# Designing a minibinder against a Photorhabdus dienelactone hydrolase domain

The target was a dienelactone hydrolase domain-containing protein from Photorhabdus, possibly one domain of a longer chain. The binder was a 64-residue minibinder. Everything below, structures and binding effects alike, was computed; nothing was measured in a laboratory.

Target sequence: MKFIFLTDIHGISEHVKIIAQHLGSDVSFISPYEKENEVPNQDMAYEYFHSVSSIDEYTCKVRDALTYIDSPVILVGFSIGATVAWRLSEDTHLPVQNTICIFGSRIRDYLNVKPIKPASLFFSNDEKYFIDKLEPSDKITIELIDCAHSEISKPDCCNIAVELINKALGTRALIFSFPQNNITEHLMNI

Starting design: SPDYISPEILTEAYQKYLEGEEAAAEFLDEQEPEELDGLSKEEILEIFEGAKEAGNKNVIYLFI

Backbone model:
Amino acid sequence: MKFIFLTDIHGISEHVKIIAQHLGSDVSFISPYEKENEVPNQDMAYEYFHSVSSIDEYTCKVRDALTYIDSPVILVGFSIGATVAWRLSEDTHLPVQNTICIFGSRIRDYLNVKPIKPASLFFSNDEKYFIDKLEPSDKITIELIDCAHSEISKPDCCNIAVELINKALGTRALIFSFPQNNITEHLMNI
Amino acid sequence: SPDYISPEILTEAYQKYLEGEEAAAEFLDEQEPEELDGLSKEEILEIFEGAKEAGNKNVIYLFI
């Protein structure tokens, strides 16, 4: 099974690369940018994104890339990439088998999307206020995560992102050498 | 004019919101409508309320 990560405004950062490594699967990245840029400063990345792209342009870029793929893929979107993944989840012409959306705040602007395949939506408590506005569907799973949206790029949230992806797919997370008071010892007993 | 709310406006408005909702509302009223990317003051304040309840110090990601 092939994964396609839709990055946030930071681009193909070390954060998403670490998530991909811990997932232990075939992962490809799409970012909103033409170059493999990483923009680590949040305000600069926010301004840069809007200077060279948009939600619509990023969505079109991903749709075009997916059109050339003949085998099933799993979309995993982070922040704005989650909103893009959500928008594409209703497209019957794309080879998307599962859609995983992590902290897609702008999903609030696309409440009428009707996924054609399973869609797992993970939200921060910051986003709780709009999740009741999503139309119910047997394709949609929603879970609130006790991690602030701005914290997703920290090392602890990298492990959380891997856990969420595996939970959405019914697979077990592999956690290597994350020292948190003998956590490595507990994981070795599995 | 930008097609997004600038980080400077978002940061100042949210800091004022943490001090009191009226201060944020007055600050947002001082901005031109295009500076707010077509969002109403009410929409922005609703987002800020969710962020404050979650203990979030940063709202930039909520507008992307």

In the starting model, the binder touched the target with both ends of its chain and with helix 3. Near the N-terminus, binder Y4 and P7 packed on a target helix around Y46 and E47, and Y4 also hydrogen-bonded to E47. On helix 3, E46 formed a salt bridge with target K133, while A54 packed on N125 and D126. The C-terminal stretch ran across the middle of the site: N56 hydrogen-bonded to target D126 and S150, Y61 to H10, and I64 sat among the target's I9, Y46, F49 and I80. Each trial below changed the best design so far, called the baseline.

## 1. E8K

Trial 1 made one substitution, E8K, on helix 1 of the binder. The E8K variant's predicted affinity for the target was maintained, and the baseline stayed as it was. E8 had sat close to target E47, two negative charges facing each other. K8 removed that clash but made no steady contact of its own, so the position probably carried little of the interface.

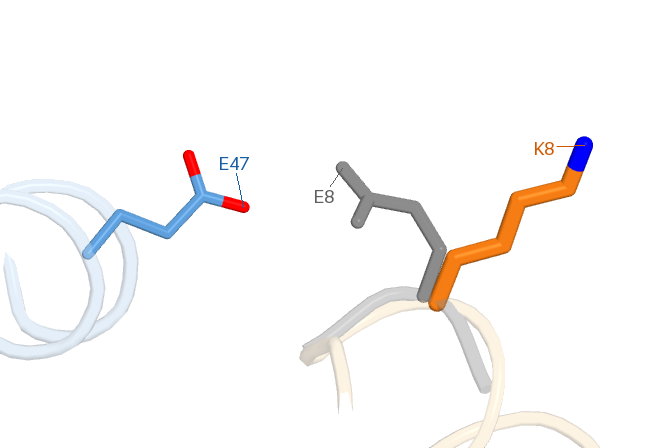
Close-up of E8K, with the old side chain in gray, the new one in orange and target residue E47 in blue. In every panel, a dashed line is a polar contact in that particular model; a bond that most other predictions lack is treated as absent in the text.

## 2. D3F, A54I and F63N

Trial 2 combined D3F and F63N, in the terminal loops, with A54I on helix 3. Together, within the binding region, they were predicted to disfavor binding strongly, and the baseline was kept. Before the change, A54 packed on target N125 and D126, while D3 and F63 made only slight contact. The model of the variant was too uncertain for its new contacts to be read. The larger side chain at 54 may have been hard to fit, but the trial could not separate the three substitutions.

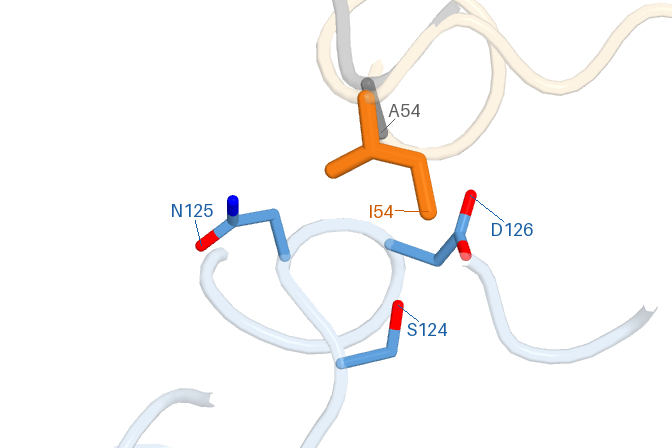
Close-up of A54I, laid onto the earlier design's pose, with target residues S124, N125 and D126.

## 3. N56E

Trial 3 changed one loop residue, N56E. The effect of N56E on binding was predicted to be favorable, and it became part of the baseline. N56 had hydrogen-bonded to target D126 and S150. E56 kept a hydrogen bond to S150, added others to the backbone of H149 and S150, and still packed on D126, although its negative charge now lay close to that of D126. The extra hydrogen bonds probably outweighed this repulsion.

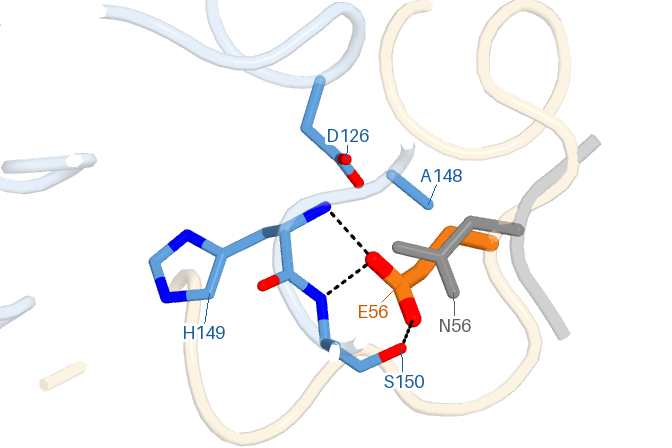
Close-up of N56E, with target residues D126, A148, H149 and S150.

## 4. L10Q, E56Q and L62N

Trial 4 combined L10Q on helix 1 with E56Q and L62N in the C-terminal loop. Once these were introduced, the interaction between binder and target was predicted to weaken, and the baseline did not change. Q10 gained a hydrogen bond to target Y46, and N62 gained one to D126 while giving up L62's packing on H149. Q56 still packed on D126 but lost every hydrogen bond E56 had made. That loss may have mattered most, though the three were not tested apart.

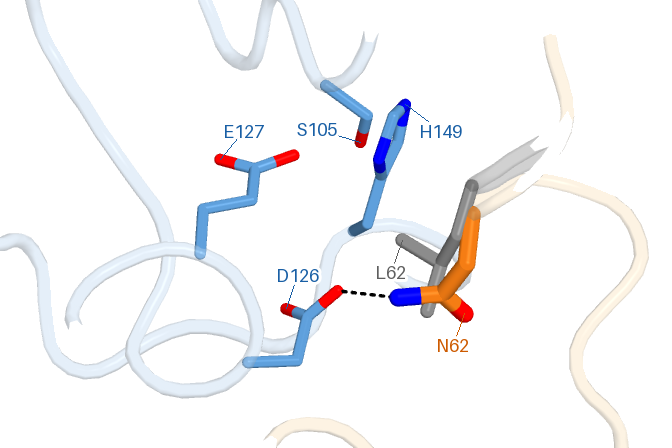
Close-up of L62N, with target residues S105, D126, E127 and H149.

## 5. P7A

Trial 5 made one substitution at the start of helix 1, P7A. The P7A variant's predicted affinity for the target was maintained, so the baseline stood. P7 had packed on target D43, Y46 and E47. A7 packed on the same three residues, and its backbone added a hydrogen bond to E47. With the packing preserved by a similarly small, nonpolar residue, an unchanged result is plausible.

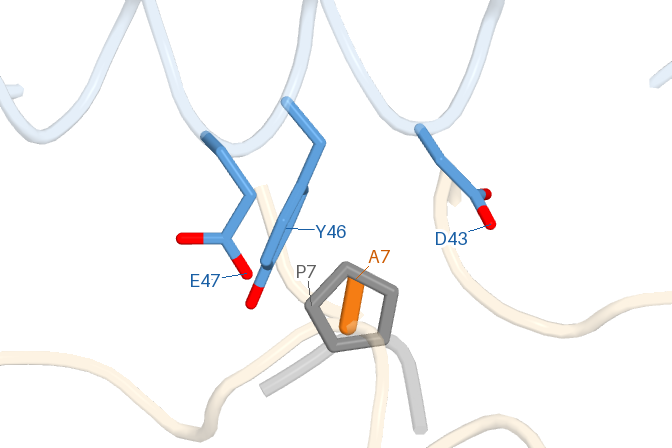
Close-up of P7A, with target residues D43, Y46 and E47.

## 6. Y4H

Trial 6 replaced one aromatic residue with another in the N-terminal loop, Y4H. Within the binder's binding region, Y4H was predicted to have a neutral influence on binding, and the baseline was retained. Y4 had packed on target Y46, E47 and H50 and hydrogen-bonded to E47. H4 gave up the packing on E47 but kept the rest. Both side chains are aromatic and can hydrogen-bond, which probably explains why they were interchangeable here.

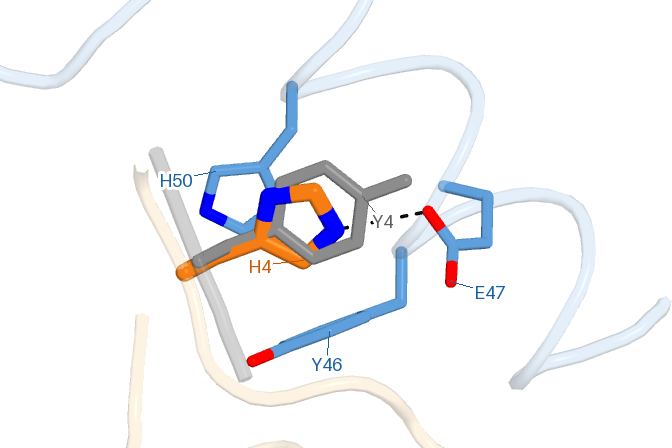
Close-up of Y4H, with target residues Y46, E47 and H50.

## 7. A51V, I60V and L62I

Trial 7 exchanged nonpolar residues for other nonpolar residues: A51V on helix 3, with I60V and L62I in the C-terminal loop. The combined effect on binding was predicted to be strongly detrimental, and the baseline was unchanged. V60 kept its packing on target Y46 but lost Q42, while I62 kept all the contacts of L62. Elsewhere, I47 lost its packing on R108, Y61 on I9, and E56 on D126. These modest changes do not explain so large a drop.

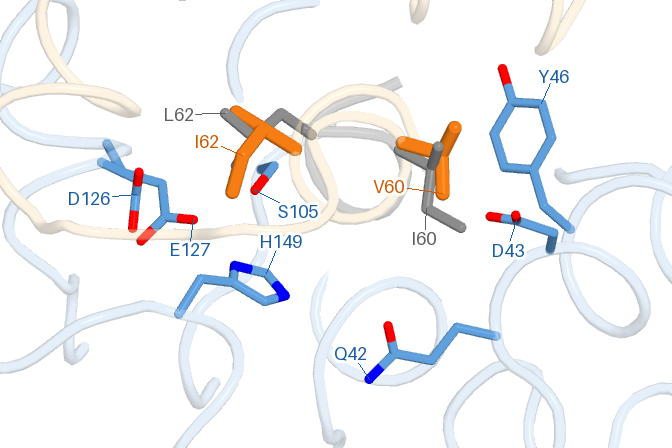
Close-up of L62I and I60V, with target residues Q42, D43, Y46, S105, D126, E127 and H149.

## 8. E56L

Trial 8 returned to position 56 with a single substitution, E56L. Once E56L was introduced, the interaction between binder and target was predicted to weaken greatly, and E56 stayed in the baseline. E56 had hydrogen-bonded to target S150 and to the backbone of H149 and S150. The variant's pose could not be trusted, so its contacts are unknown. Leucine is close to glutamate in size, but its side chain cannot form hydrogen bonds, which is the likely problem.

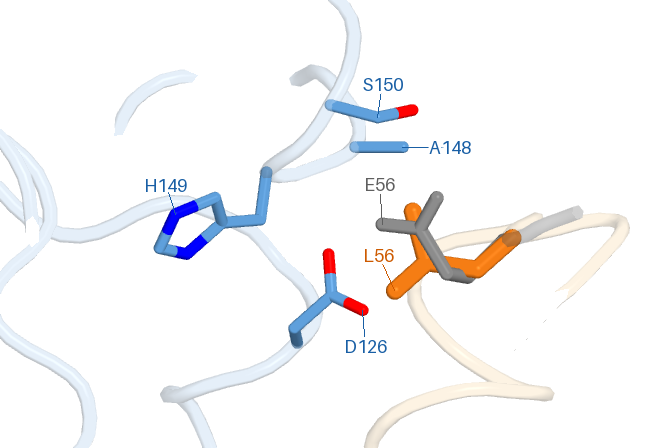
Close-up of E56L, laid onto the earlier design's pose, with target residues D126, A148, H149 and S150.

## 9. G50I

Trial 9 put a bulky side chain on helix 3 with one substitution, G50I. The G50I variant's affinity for the target was predicted to decrease, and the baseline kept its glycine. G50 had come only marginally near target N125, D126 and Y129. I50 packed on D126 and Y129, yet neighboring contacts disappeared: I47 with R108, A54 with N125, and Y4 with E47. The added bulk probably disturbed more than it contributed.

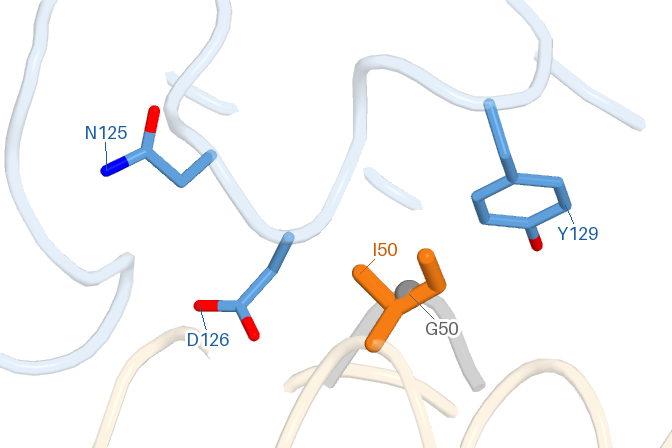
Close-up of G50I, with target residues N125, D126 and Y129.

## 10. E46Y, A54K and E56K

Trial 10 combined E46Y and A54K on helix 3 with E56K in the loop after it. Together, within the binding region, they were predicted to disfavor binding strongly, and none was carried forward. Y46 of the binder still packed on target Y129 but lost the salt bridge that E46 had made with K133. K54 lost most of A54's contact. K56 hydrogen-bonded to S150 and paired with the opposite charge of E151, and the whole binder shifted. D37 of the binder then formed salt bridges with target R106 and R108, but these evidently did not compensate in the prediction.

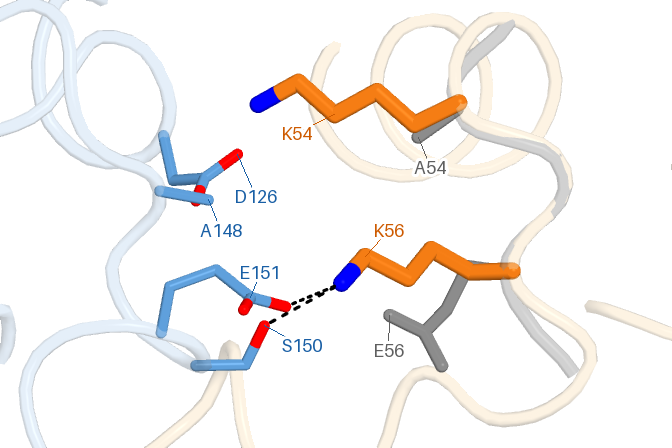
Close-up of E56K and A54K, with the old binder laid onto the new pose and target residues D126, A148, S150 and E151.

## 11. I64N

Trial 11 changed the last residue of the binder, I64N. The effect of I64N on binding was predicted to be detrimental, and I64 remained in the baseline. I64 had packed on target I9, Y46, F49 and H50. N64 packed on I9 and I80, and its backbone hydrogen-bonded to R106, but contact with Y46, F49 and H50 was gone. A polar side chain probably suits this largely nonpolar patch poorly.

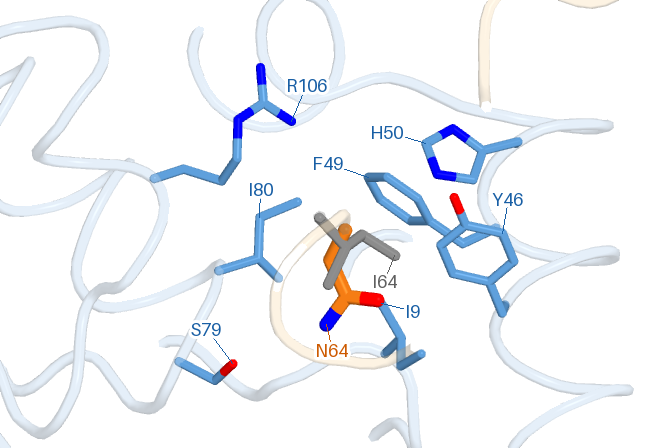
Close-up of I64N, with target residues I9, Y46, F49, H50, S79, I80 and R106.

## 12. Y4V, I5V and F63M

Trial 12 combined Y4V and I5V in the N-terminal loop with F63M near the C-terminus. Once these were introduced, the interaction between binder and target was predicted to weaken greatly, and the baseline was kept. V4 still packed on target Y46 and H50 but lost the hydrogen bond to E47. V5 kept its backbone hydrogen bond to Y46, and the backbone of M63 gained one to R106. Valine's inability to replace the side-chain hydrogen bond at position 4 may have contributed, since histidine had kept it at no predicted cost.

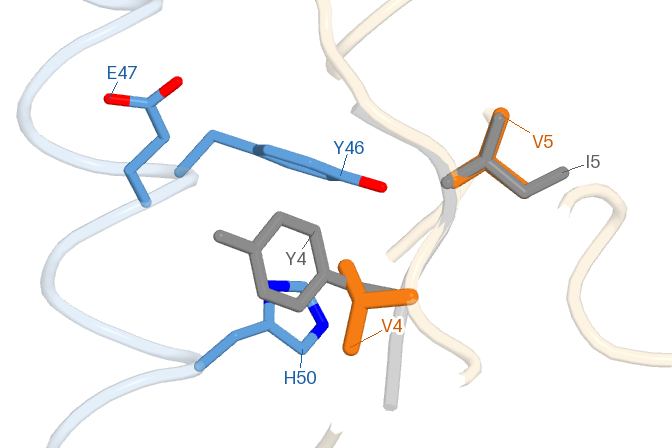
Close-up of Y4V and I5V, with target residues Y46, E47 and H50.

## 13. I5L, A54L and E56D

Trial 13 combined I5L in the N-terminal loop, A54L on helix 3 and E56D in the following loop. The triple variant's affinity for the target was predicted to fall sharply, and the baseline did not change. L5 kept the backbone hydrogen bond to target Y46, and L54 added packing on A148. D56 kept its hydrogen bond to S150 and its unfavorable closeness to D126, but lost the bonds to the target backbone. Aspartate's shorter side chain may account for that loss, though not necessarily for the whole result.

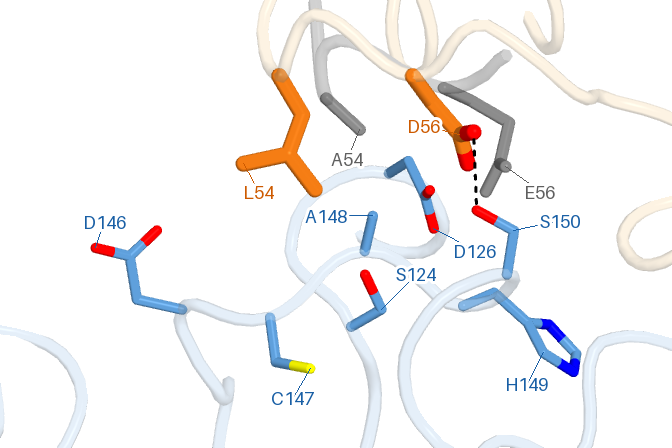
Close-up of E56D and A54L, with target residues S124, D126, D146, C147, A148, H149 and S150.

## 14. E8A, E46R and Y61F

Trial 14 combined E8A on helix 1, E46R on helix 3 and Y61F in the C-terminal loop. Together, within the binding region, they were predicted to disfavor binding, and the baseline stood. A8 made no steady contact. R46 still packed on target Y129, but the salt bridge from E46 to K133 became a meeting of two positive charges, a likely part of the cost. F61 lost the hydrogen bond to H10 and the packing on I9 and H10, while still packing on Q42, H149 and S150.

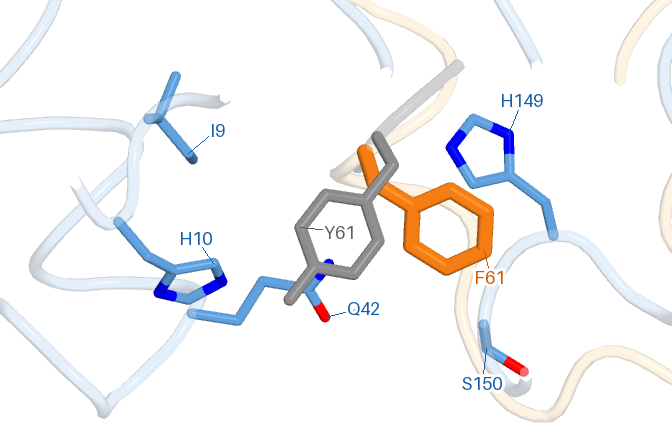
Close-up of Y61F, with target residues I9, H10, Q42, H149 and S150.

## 15. E8V, G50R and E56H

Trial 15 combined E8V on helix 1, G50R on helix 3 and E56H in the loop. The combined effect on binding was predicted to be strongly detrimental, and the baseline was retained. No reliable pose emerged, so the new contacts cannot be described. The set replaced the hydrogen-bonding E56 and put a large, charged side chain at position 50, and either could have contributed.

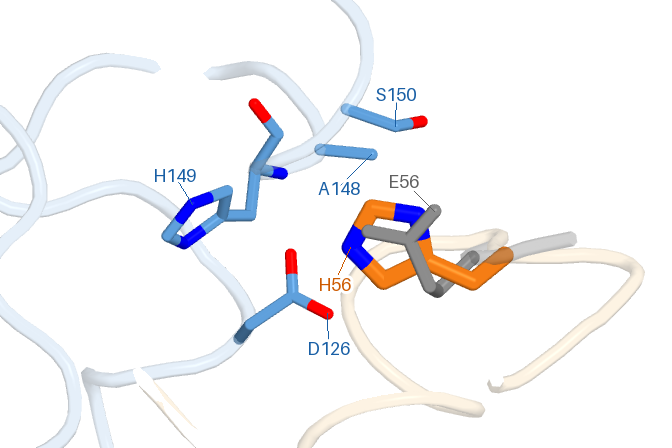
Close-up of E56H, laid onto the earlier design's pose, with target residues D126, A148, H149 and S150.

## 16. I5V, P7I and I64K

Trial 16 combined I5V and P7I near the N-terminus with I64K at the C-terminus. Once these were introduced, the interaction between binder and target was predicted to weaken greatly, and the baseline was unchanged. V5 kept its backbone hydrogen bond to target Y46. I7 lost packing on D43, though its backbone gained a hydrogen bond to E47. K64 hydrogen-bonded to H10 but no longer packed on F49 or H50. A charged side chain in this mostly nonpolar patch was probably unfavorable.

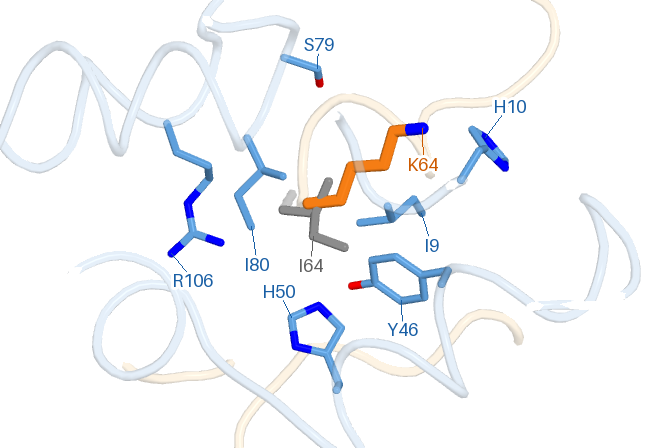
Close-up of I64K, with target residues I9, H10, Y46, H50, S79, I80 and R106.

## 17. Y4H, G50A and I64V

Trial 17 combined Y4H in the N-terminal loop, G50A on helix 3 and I64V at the C-terminus. The triple variant's affinity for the target was predicted to increase, and all three substitutions entered the baseline alongside E56. H4 kept the hydrogen bond to target E47, as it had when tested alone. A50 packed on D126 and Y129. V64 held on to I9 and Y46 but gave up F49 and H50. Alanine may have added contact without isoleucine's bulk, but the gain belongs to the set.

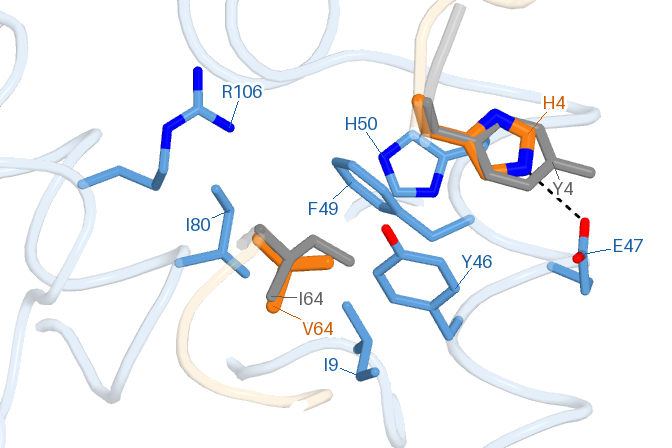
Close-up of I64V and Y4H, with target residues I9, Y46, E47, F49, H50, I80 and R106.

## 18. D3T, I60V and Y61N

Trial 18 combined D3T in the N-terminal loop with I60V and Y61N in the C-terminal loop. Together, within the binding region, they were predicted to have a neutral influence on binding, and the baseline stayed as it was. T3 remained at the edge of the interface, and V60 kept I60's packing on target Q42 and Y46. N61 kept only Q42 of Y61's many contacts, and A54 lost its packing on N125 and D126. Neighboring N58 gained a hydrogen bond to D43 in place of the one to Q42. The contacts do not clearly show why these losses cost nothing overall.

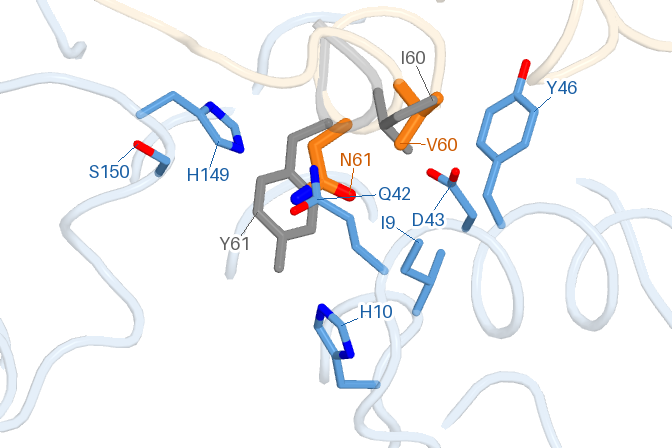
Close-up of Y61N and I60V, with target residues I9, H10, Q42, D43, Y46, H149 and S150.

## The final design

The best design was the one from trial 17, carrying Y4H, G50A, N56E and I64V. It was predicted to bind better than the starting design, with a confidently modelled interface.

Final design: SPDHISPEILTEAYQKYLEGEEAAAEFLDEQEPEELDGLSKEEILEIFEAAKEAGEKNVIYLFV

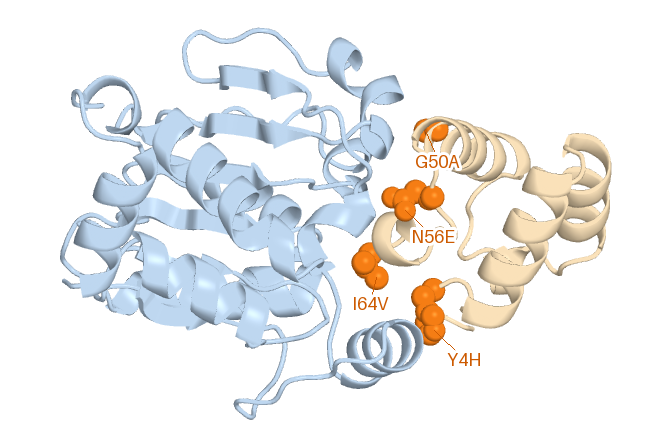
The whole final complex, with the target in pale blue, the binder in pale orange and the side chains that differ from the start as orange spheres.

## What this target wants from a binder

The predictions favor glutamate at position 56, where it can hydrogen-bond to target S150 and to the backbone of H149 and S150. Asparagine was weaker and leucine much weaker, each in a direct comparison. Glutamine, aspartate, lysine and histidine appeared only in losing combinations.

At position 64, the predictions favor a nonpolar side chain against target I9 and Y46. Isoleucine and valine both served, asparagine alone was worse, and lysine fared badly in company. Position 4 suits an aromatic residue that can hydrogen-bond to E47: tyrosine and histidine were equivalent, while valine was tried only in a losing set.

Helix 3 seems to want small residues where it meets N125, D126 and Y129. At position 50, isoleucine alone was harmful, while alanine was part of a winning set. Alanine at 54 is the safe choice, since isoleucine, lysine and leucine there all came in losing sets. Glutamate at 46 suits the positive charge of K133, though its replacements were never isolated.

Other positions were more forgiving or remain unresolved. P7A and E8K were neutral alone. Valine at 60 and asparagine at 61 were tolerated together, so not every contact made by Y61 appears essential. L62 packs on D126 and H149, but its replacements were never tested alone.

The main things to avoid are bulk on helix 3 near D126, polar or charged side chains at the C-terminal nonpolar patch, and loss of the hydrogen bonds at position 56. New contacts alone are a poor guide: several variants gained them and were still predicted to bind less well.